The surface we are looking at belongs to GerQ, a spore coat protein from Bacillus. It takes in a strand near the start of the chain, another near the end, and the helices and loops around them. A 70-residue minibinder lies across this surface, pairing its own strands with those of the target.

Here is the target: MQKNSYNDCNCSVQDFLCTNIGVQVTVVLTYVRDSSLGTQSYTGILTSAGTDYFTIEDPTSGKLYLLQRIYLDYIEFPNSQTINKPKWCC

And here is the starting binder: GRVRLFYEDENGDRPIGTAEVPASALPAEGAEKAVLIRDRRRDVYYLFLLRRRNGRLEILRSYRFYASPQ

Here is the predicted structure of the unmutated complex.
């Protein structure tokens, strides 16, 4: 019987983000090399994800944020939403 | 503040990583919440499925993703 503290998904966070396009999220970026920016938070719908970026659209304002994955610190998901896992690697 | 989450390797001998989750990102009592968070030391992200019950924070499941595509 195998004991795990986590499930190792043989895929990238980009794969995870692509699988969750359309989900409402709050993303928090930490700009480690620019103390004036510090930590920034964006809430909206995840609309795309590439190799080193992802986009969030604020449905209220219609603003689209192009965000760099290298600064992504964490993502909060609303309690009521279902998180999709990439089936090919989880 | 932040809350430190610990997890262990398959052998259970030692922590193989930690992540600090802001208290605001944790679930309320009786609720479940998911958070994806970076472990910069290992160039990975962890997805934690968390539940708070009787004042205790529980990790229901966790998943590991590479931060960069392979």
């Amino acid at each position: 019987m195998q004991k795990n503290s986590y499930n190792d998904c043989n895929c990238s966070v980009q794969d995870f983000l692509c699988t969750n396009i359309g989900v409402q999220v709050t993303v928090v970026l930490t700009y480690v090399r620019d103390s004036s920016l510090g930590t920034q938070s964006y809430t909206g719908i995840l609309t795309s994800a590439g190799t080193d970026y992802f986009t969030i659209e604020d449905p209220t304002s219609g603003k689209l944020y192009l965000l760099q994955r290298i600064y992504l610190d964490y993502i909060e998901f609303p309690n009521s939403q279902t998180i999709n896992k990439p089936k090919w690697c989880c | 503040g932040r809350v430190r989450l610990f997890y262990e390797d398959e052998n259970g001998d030692r922590p193989i990583g930690t992540a600090e989750v802001p208290a605001s990102a944790l679930p309320a009592e009786g609720a479940e919440k998911a958070v994806l968070i970076r472990d910069r030391r290992r160039d990975v992200y962890y997805l934690f499925l968390l539940r708070r019950r009787n004042g205790r924070l529980e990790i229901l499941r966790s998943y590991r993703f590479y931060a960069s595509p392979q």

Every structure and binding effect that follows comes from computation, not from measurement. Each trial makes one replacement in the best design so far, which we call the reference.

## Trial 1: Y45F

We begin on the binder's fourth strand, where Y45F is predicted to be beneficial. The tyrosine rests against target V13 and L72 and hydrogen-bonds to the backbone of target R69. Phenylalanine keeps the nonpolar contacts and gives up that bond, while binder R38 gains hydrogen bonds to the target backbone at R69 and L72. Perhaps the ring is all this spot needs, with the arginine better placed for the polar work. We carry F45 forward.

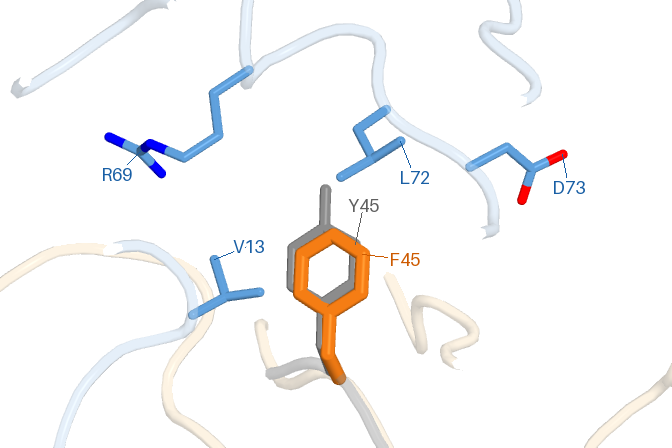
Y45F beside target V13, R69, L72 and D73, with the old side chain in gray, the new one in orange and target residues in blue. In every panel, a dashed line is a polar contact in that particular model; a bond that most other predictions lack is treated as absent in the text.

## Trial 2: N11E

The loop replacement N11E is predicted to be neutral. Neither residue makes lasting contact with the target, so the added charge presumably has little to act on. The reference stands.

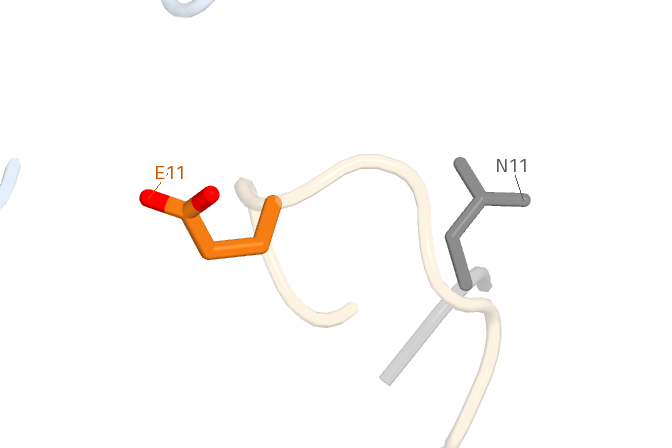
N11E, with the old binder laid onto the new pose and no target residue near enough to draw.

## Trial 3: E32T

On the third strand, the prediction for E32T is neutral. Glutamate only grazes target S80, whereas threonine forms a backbone hydrogen bond with it. However, binder A34 loses touch with that serine, and binder V35 and I37 with target Y74. The gain and losses may cancel, and we keep E32.

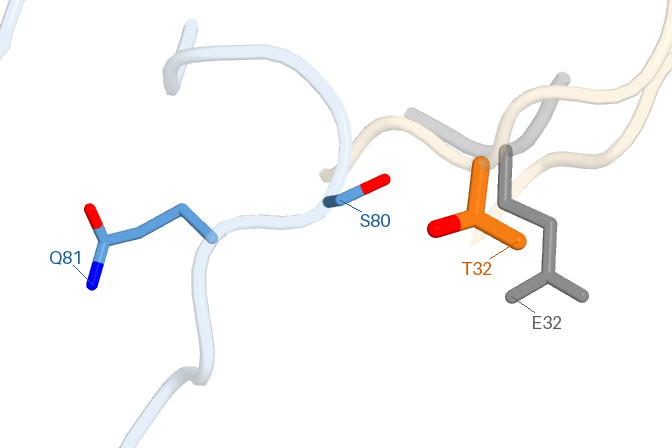
E32T near target S80 and Q81.

## Trial 4: F65M

F65M, on the fifth strand, is predicted to be deleterious. The phenylalanine nestles among target C9, C11, S12, V13, F16, P86 and C90, and methionine lets go of C9, P86 and C90. Both side chains are hydrophobic, but a slim, flexible one probably fills this broad site less well than a ring. F65 stays.

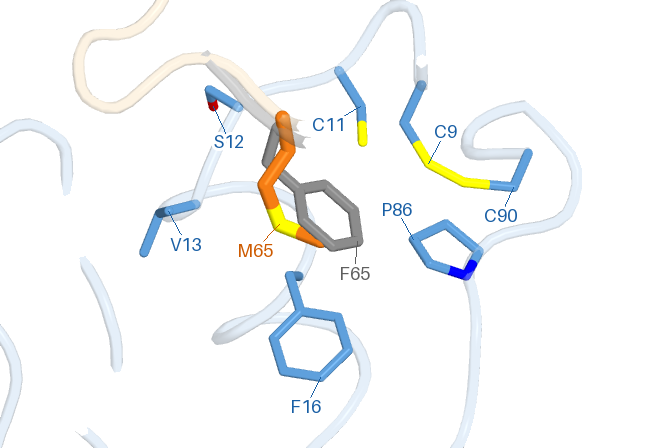
F65M among target C9, C11, S12, V13, F16, P86 and C90.

## Trial 5: R61E

Reversing a charge on the same strand, R61E is predicted to be beneficial. The arginine puts its positive charge close to target K85, while glutamate lies against that lysine and forms a salt bridge. Neighbouring contacts shift too, but turning repulsion into attraction is the likeliest explanation. E61 joins the reference.

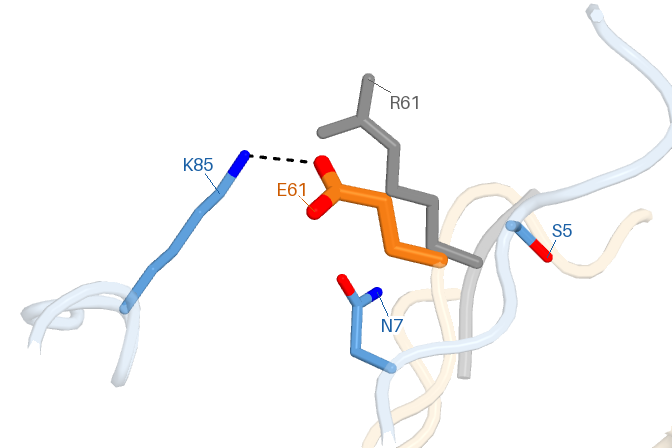
R61E with target S5, N7 and K85.

## Trial 6: P22I

For P22I, on the second strand, the predicted effect is strongly deleterious. Proline sits against target Y74, which isoleucine hardly reaches. Further away, binder Y7 and I16 lose target Y6, and binder A25 loses target E76. Proline often stacks well on aromatic rings, and its rigidity may also position this part of the sheet. We retain P22.

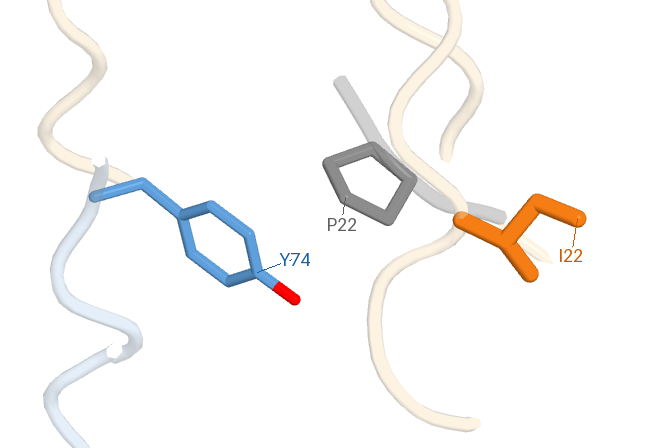
P22I next to target Y74.

## Trial 7: I37A

Back on the third strand, I37A is predicted to be beneficial. Isoleucine leans on target Y74, whereas alanine merely brushes it and target D73. Elsewhere, though, binder V21 now meets target Y74, binder K33 settles against target E76, and binder Y7 hydrogen-bonds to target D8. Removing bulk may let the surrounding surfaces fit more closely. The reference now carries A37, F45 and E61.

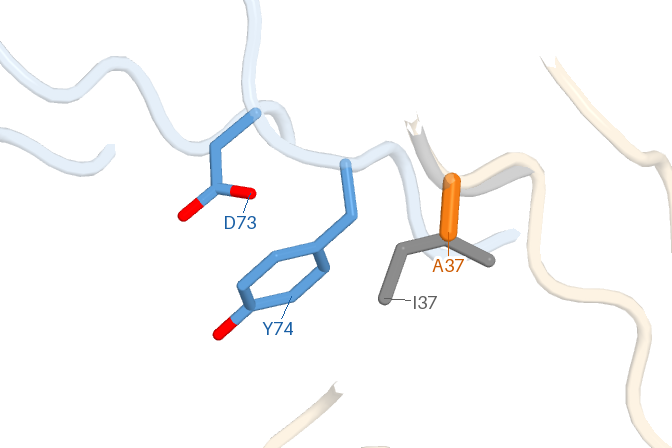
I37A alongside target D73 and Y74.

## Trial 8: Y66L

The fifth-strand replacement Y66L is predicted to be strongly deleterious. Tyrosine covers target N10 and C11, and its backbone pairs with target C11 and V13. Leucine preserves only the backbone bond to C11, which suggests that the flat ring helps hold the end of this strand in place. Y66 remains.

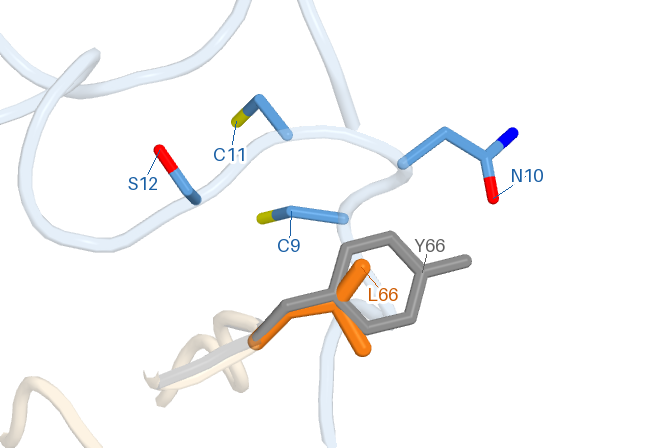
Y66L with target C9, N10, C11 and S12.

## Trial 9: K33Y

A strongly deleterious effect is predicted for K33Y, on the third strand. Lysine lies along target E76 and forms a salt bridge with it. Tyrosine makes only glancing contact with target S80, and binder Y7 loses its hydrogen bonds to target N7 and D8. An uncharged ring seems a poor partner for this acidic spot, and we keep K33.

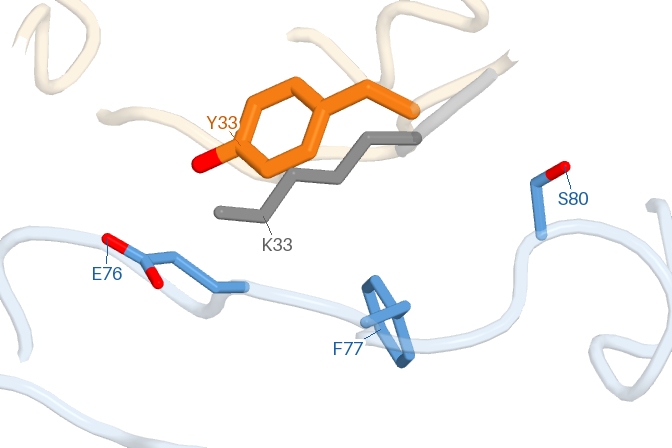
K33Y near target E76, F77 and S80.

## Trial 10: Y63F

Y63F removes a hydroxyl on the fifth strand and is predicted to be deleterious. Tyrosine touches target N7, C9, P86 and C90, while phenylalanine loses the cysteines and picks up target K85. The hydroxyl has no steady hydrogen bond to the target in the reference, so its role may be to extend or orient the ring. The reference is unchanged.

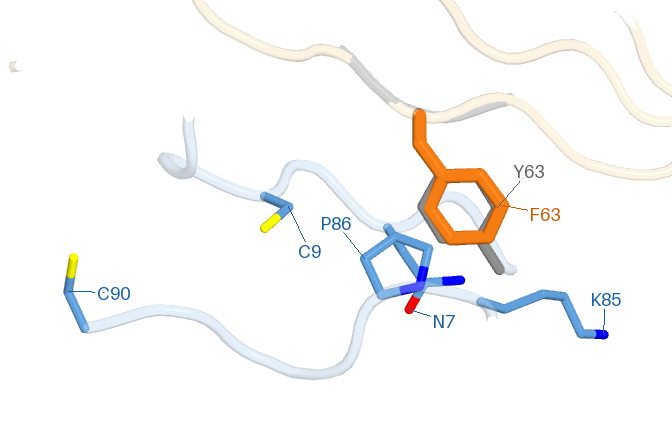
Y63F among target N7, C9, K85, P86 and C90.

## Trial 11: R64F

One position along, R64F is predicted to be deleterious. Arginine forms a salt bridge with target D8, and its backbone pairs with target N7 and C9. Phenylalanine holds no persistent contact at all. Because even the backbone bonds go, the charge pair may help keep the strands together. R64 stays.

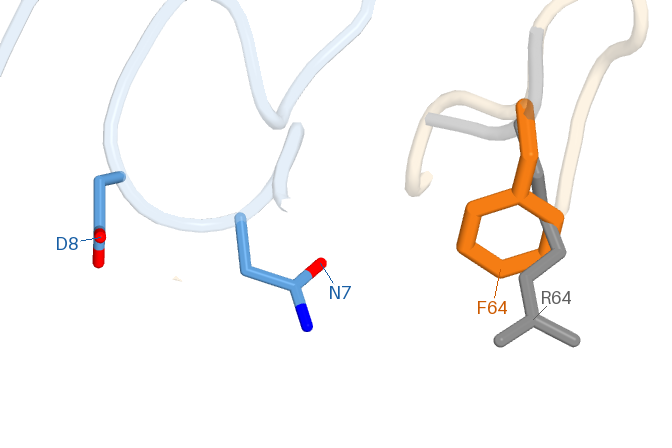
R64F beside target N7 and D8.

## Trial 12: A34F

Adding bulk to the third strand with A34F is predicted to be neutral. Both residues touch target F77 and pair with its backbone, and the ring trades target S80 for I83. With contacts both gained and lost elsewhere, the site appears to accommodate a larger residue without profiting from it. We keep A34.

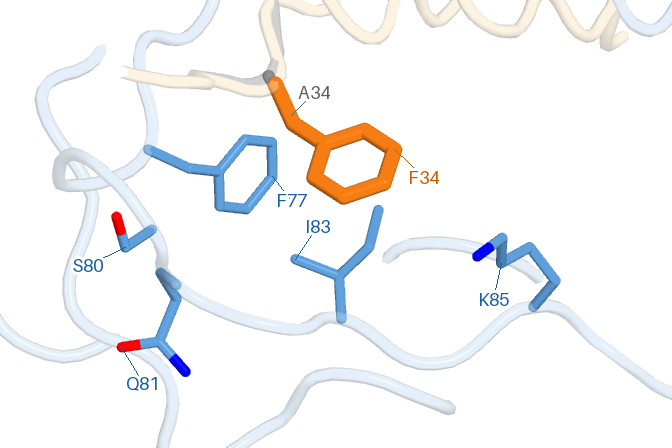
A34F with target F77, S80, Q81, I83 and K85.

## Trial 13: Y63L

Returning to the fifth strand, we find Y63L predicted to be deleterious. Leucine retains target N7 and C9 and adds target K85, but loses target P86 and C90. It probably cannot span the two ends of the target chain as fully as tyrosine does, and it is not carried forward.

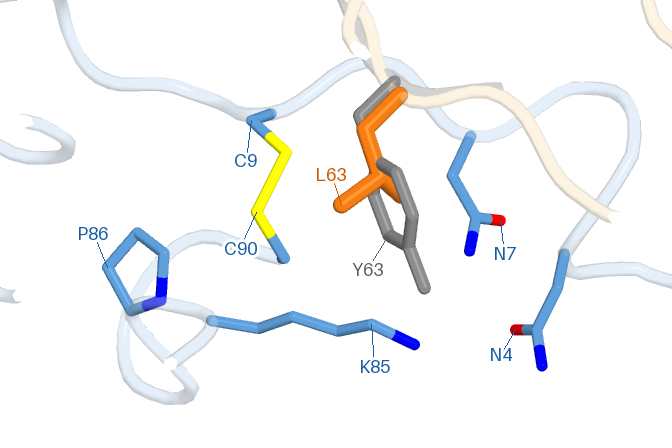
Y63L among target N4, N7, C9, K85, P86 and C90.

## Trial 14: E61R

E61R restores the starting residue on the fifth strand, and the prediction is strongly deleterious. The salt bridge to target K85 disappears, the arginine just skims target N7, and binder Y7 loses its hydrogen bonds to target N7 and D8. Both directions of this swap therefore point to a preference for negative charge here. E61 remains.

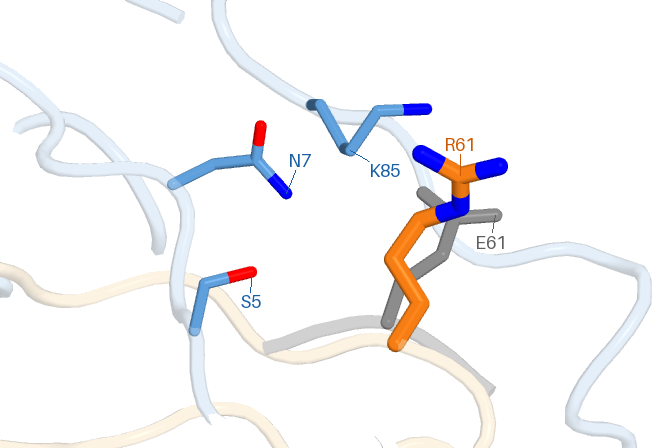
E61R near target S5, N7 and K85.

## Trial 15: Y63V

With Y63V, the predicted effect is deleterious. Of the tyrosine's partners, only target N7 is left. Valine generally suits a strand, but it seems too short for this site. Phenylalanine, leucine and valine all lose target C90, suggesting that tyrosine's full reach matters, and Y63 stays.

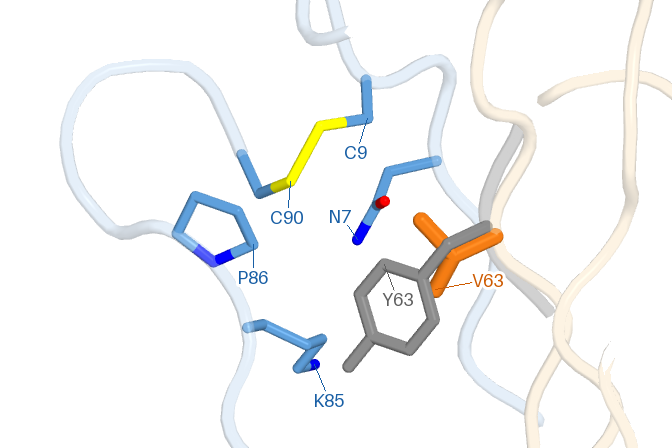
Y63V with target N7, C9, K85, P86 and C90.

## Trial 16: P15L

In a binder loop, P15L is predicted to be deleterious. Neither residue has a stable partner on the target, so direct contacts do not explain this. Binder Y7 and R64 both lose contacts with target D8, possibly through a change in the loop's shape. We retain P15.

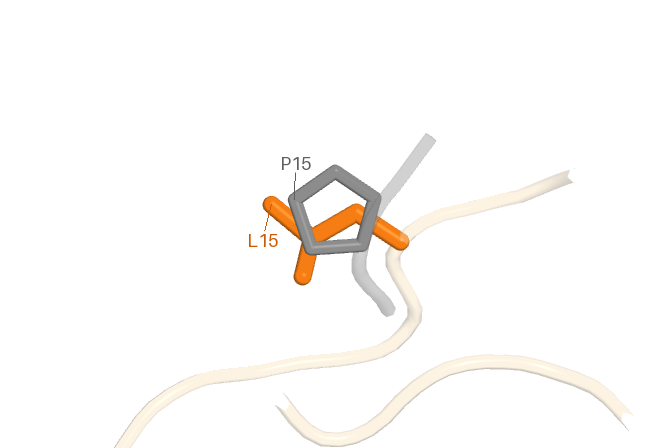
P15L, with no target residue close enough to draw.

## The design and its target

The best design of the series combines I37A, Y45F and R61E. It is predicted to bind far better than the start, and its interface is modelled with confidence.

Here is its sequence: GRVRLFYEDENGDRPIGTAEVPASALPAEGAEKAVLARDRRRDVFYLFLLRRRNGRLEILESYRFYASPQ

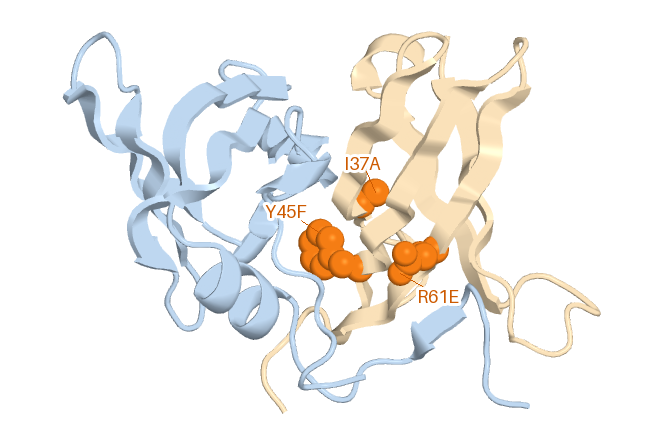
The whole final complex, with the target in pale blue, the binder in pale orange and the side chains that differ from the start as orange spheres.

So what does GerQ want from a binder? The predictions favor backbone pairing along two edges, with binder positions 34, 36 and 38 against target D73 to F77, and binder positions 62, 64 and 66 against target S5 to V13. Between these edges, binder L36, F45, L47 and F65 cover the hydrophobic patch around target V13 and F16, although the leucines are not varied here.

Among the side chains compared, the predictions favor phenylalanine at binder positions 45 and 65, tyrosine at 63 and 66, and compact residues near target Y74, namely proline at 22 and alanine at 37. They also favor complementary charges: binder K33 with target E76, binder E61 with target K85, and binder R64 with target D8.

The changes they disfavor are placing positive charge beside target K85, exchanging those charged partners for aromatic rings, trimming the rings at binder positions 63, 65 and 66, and swapping binder P15 or P22 for a branched hydrophobic residue.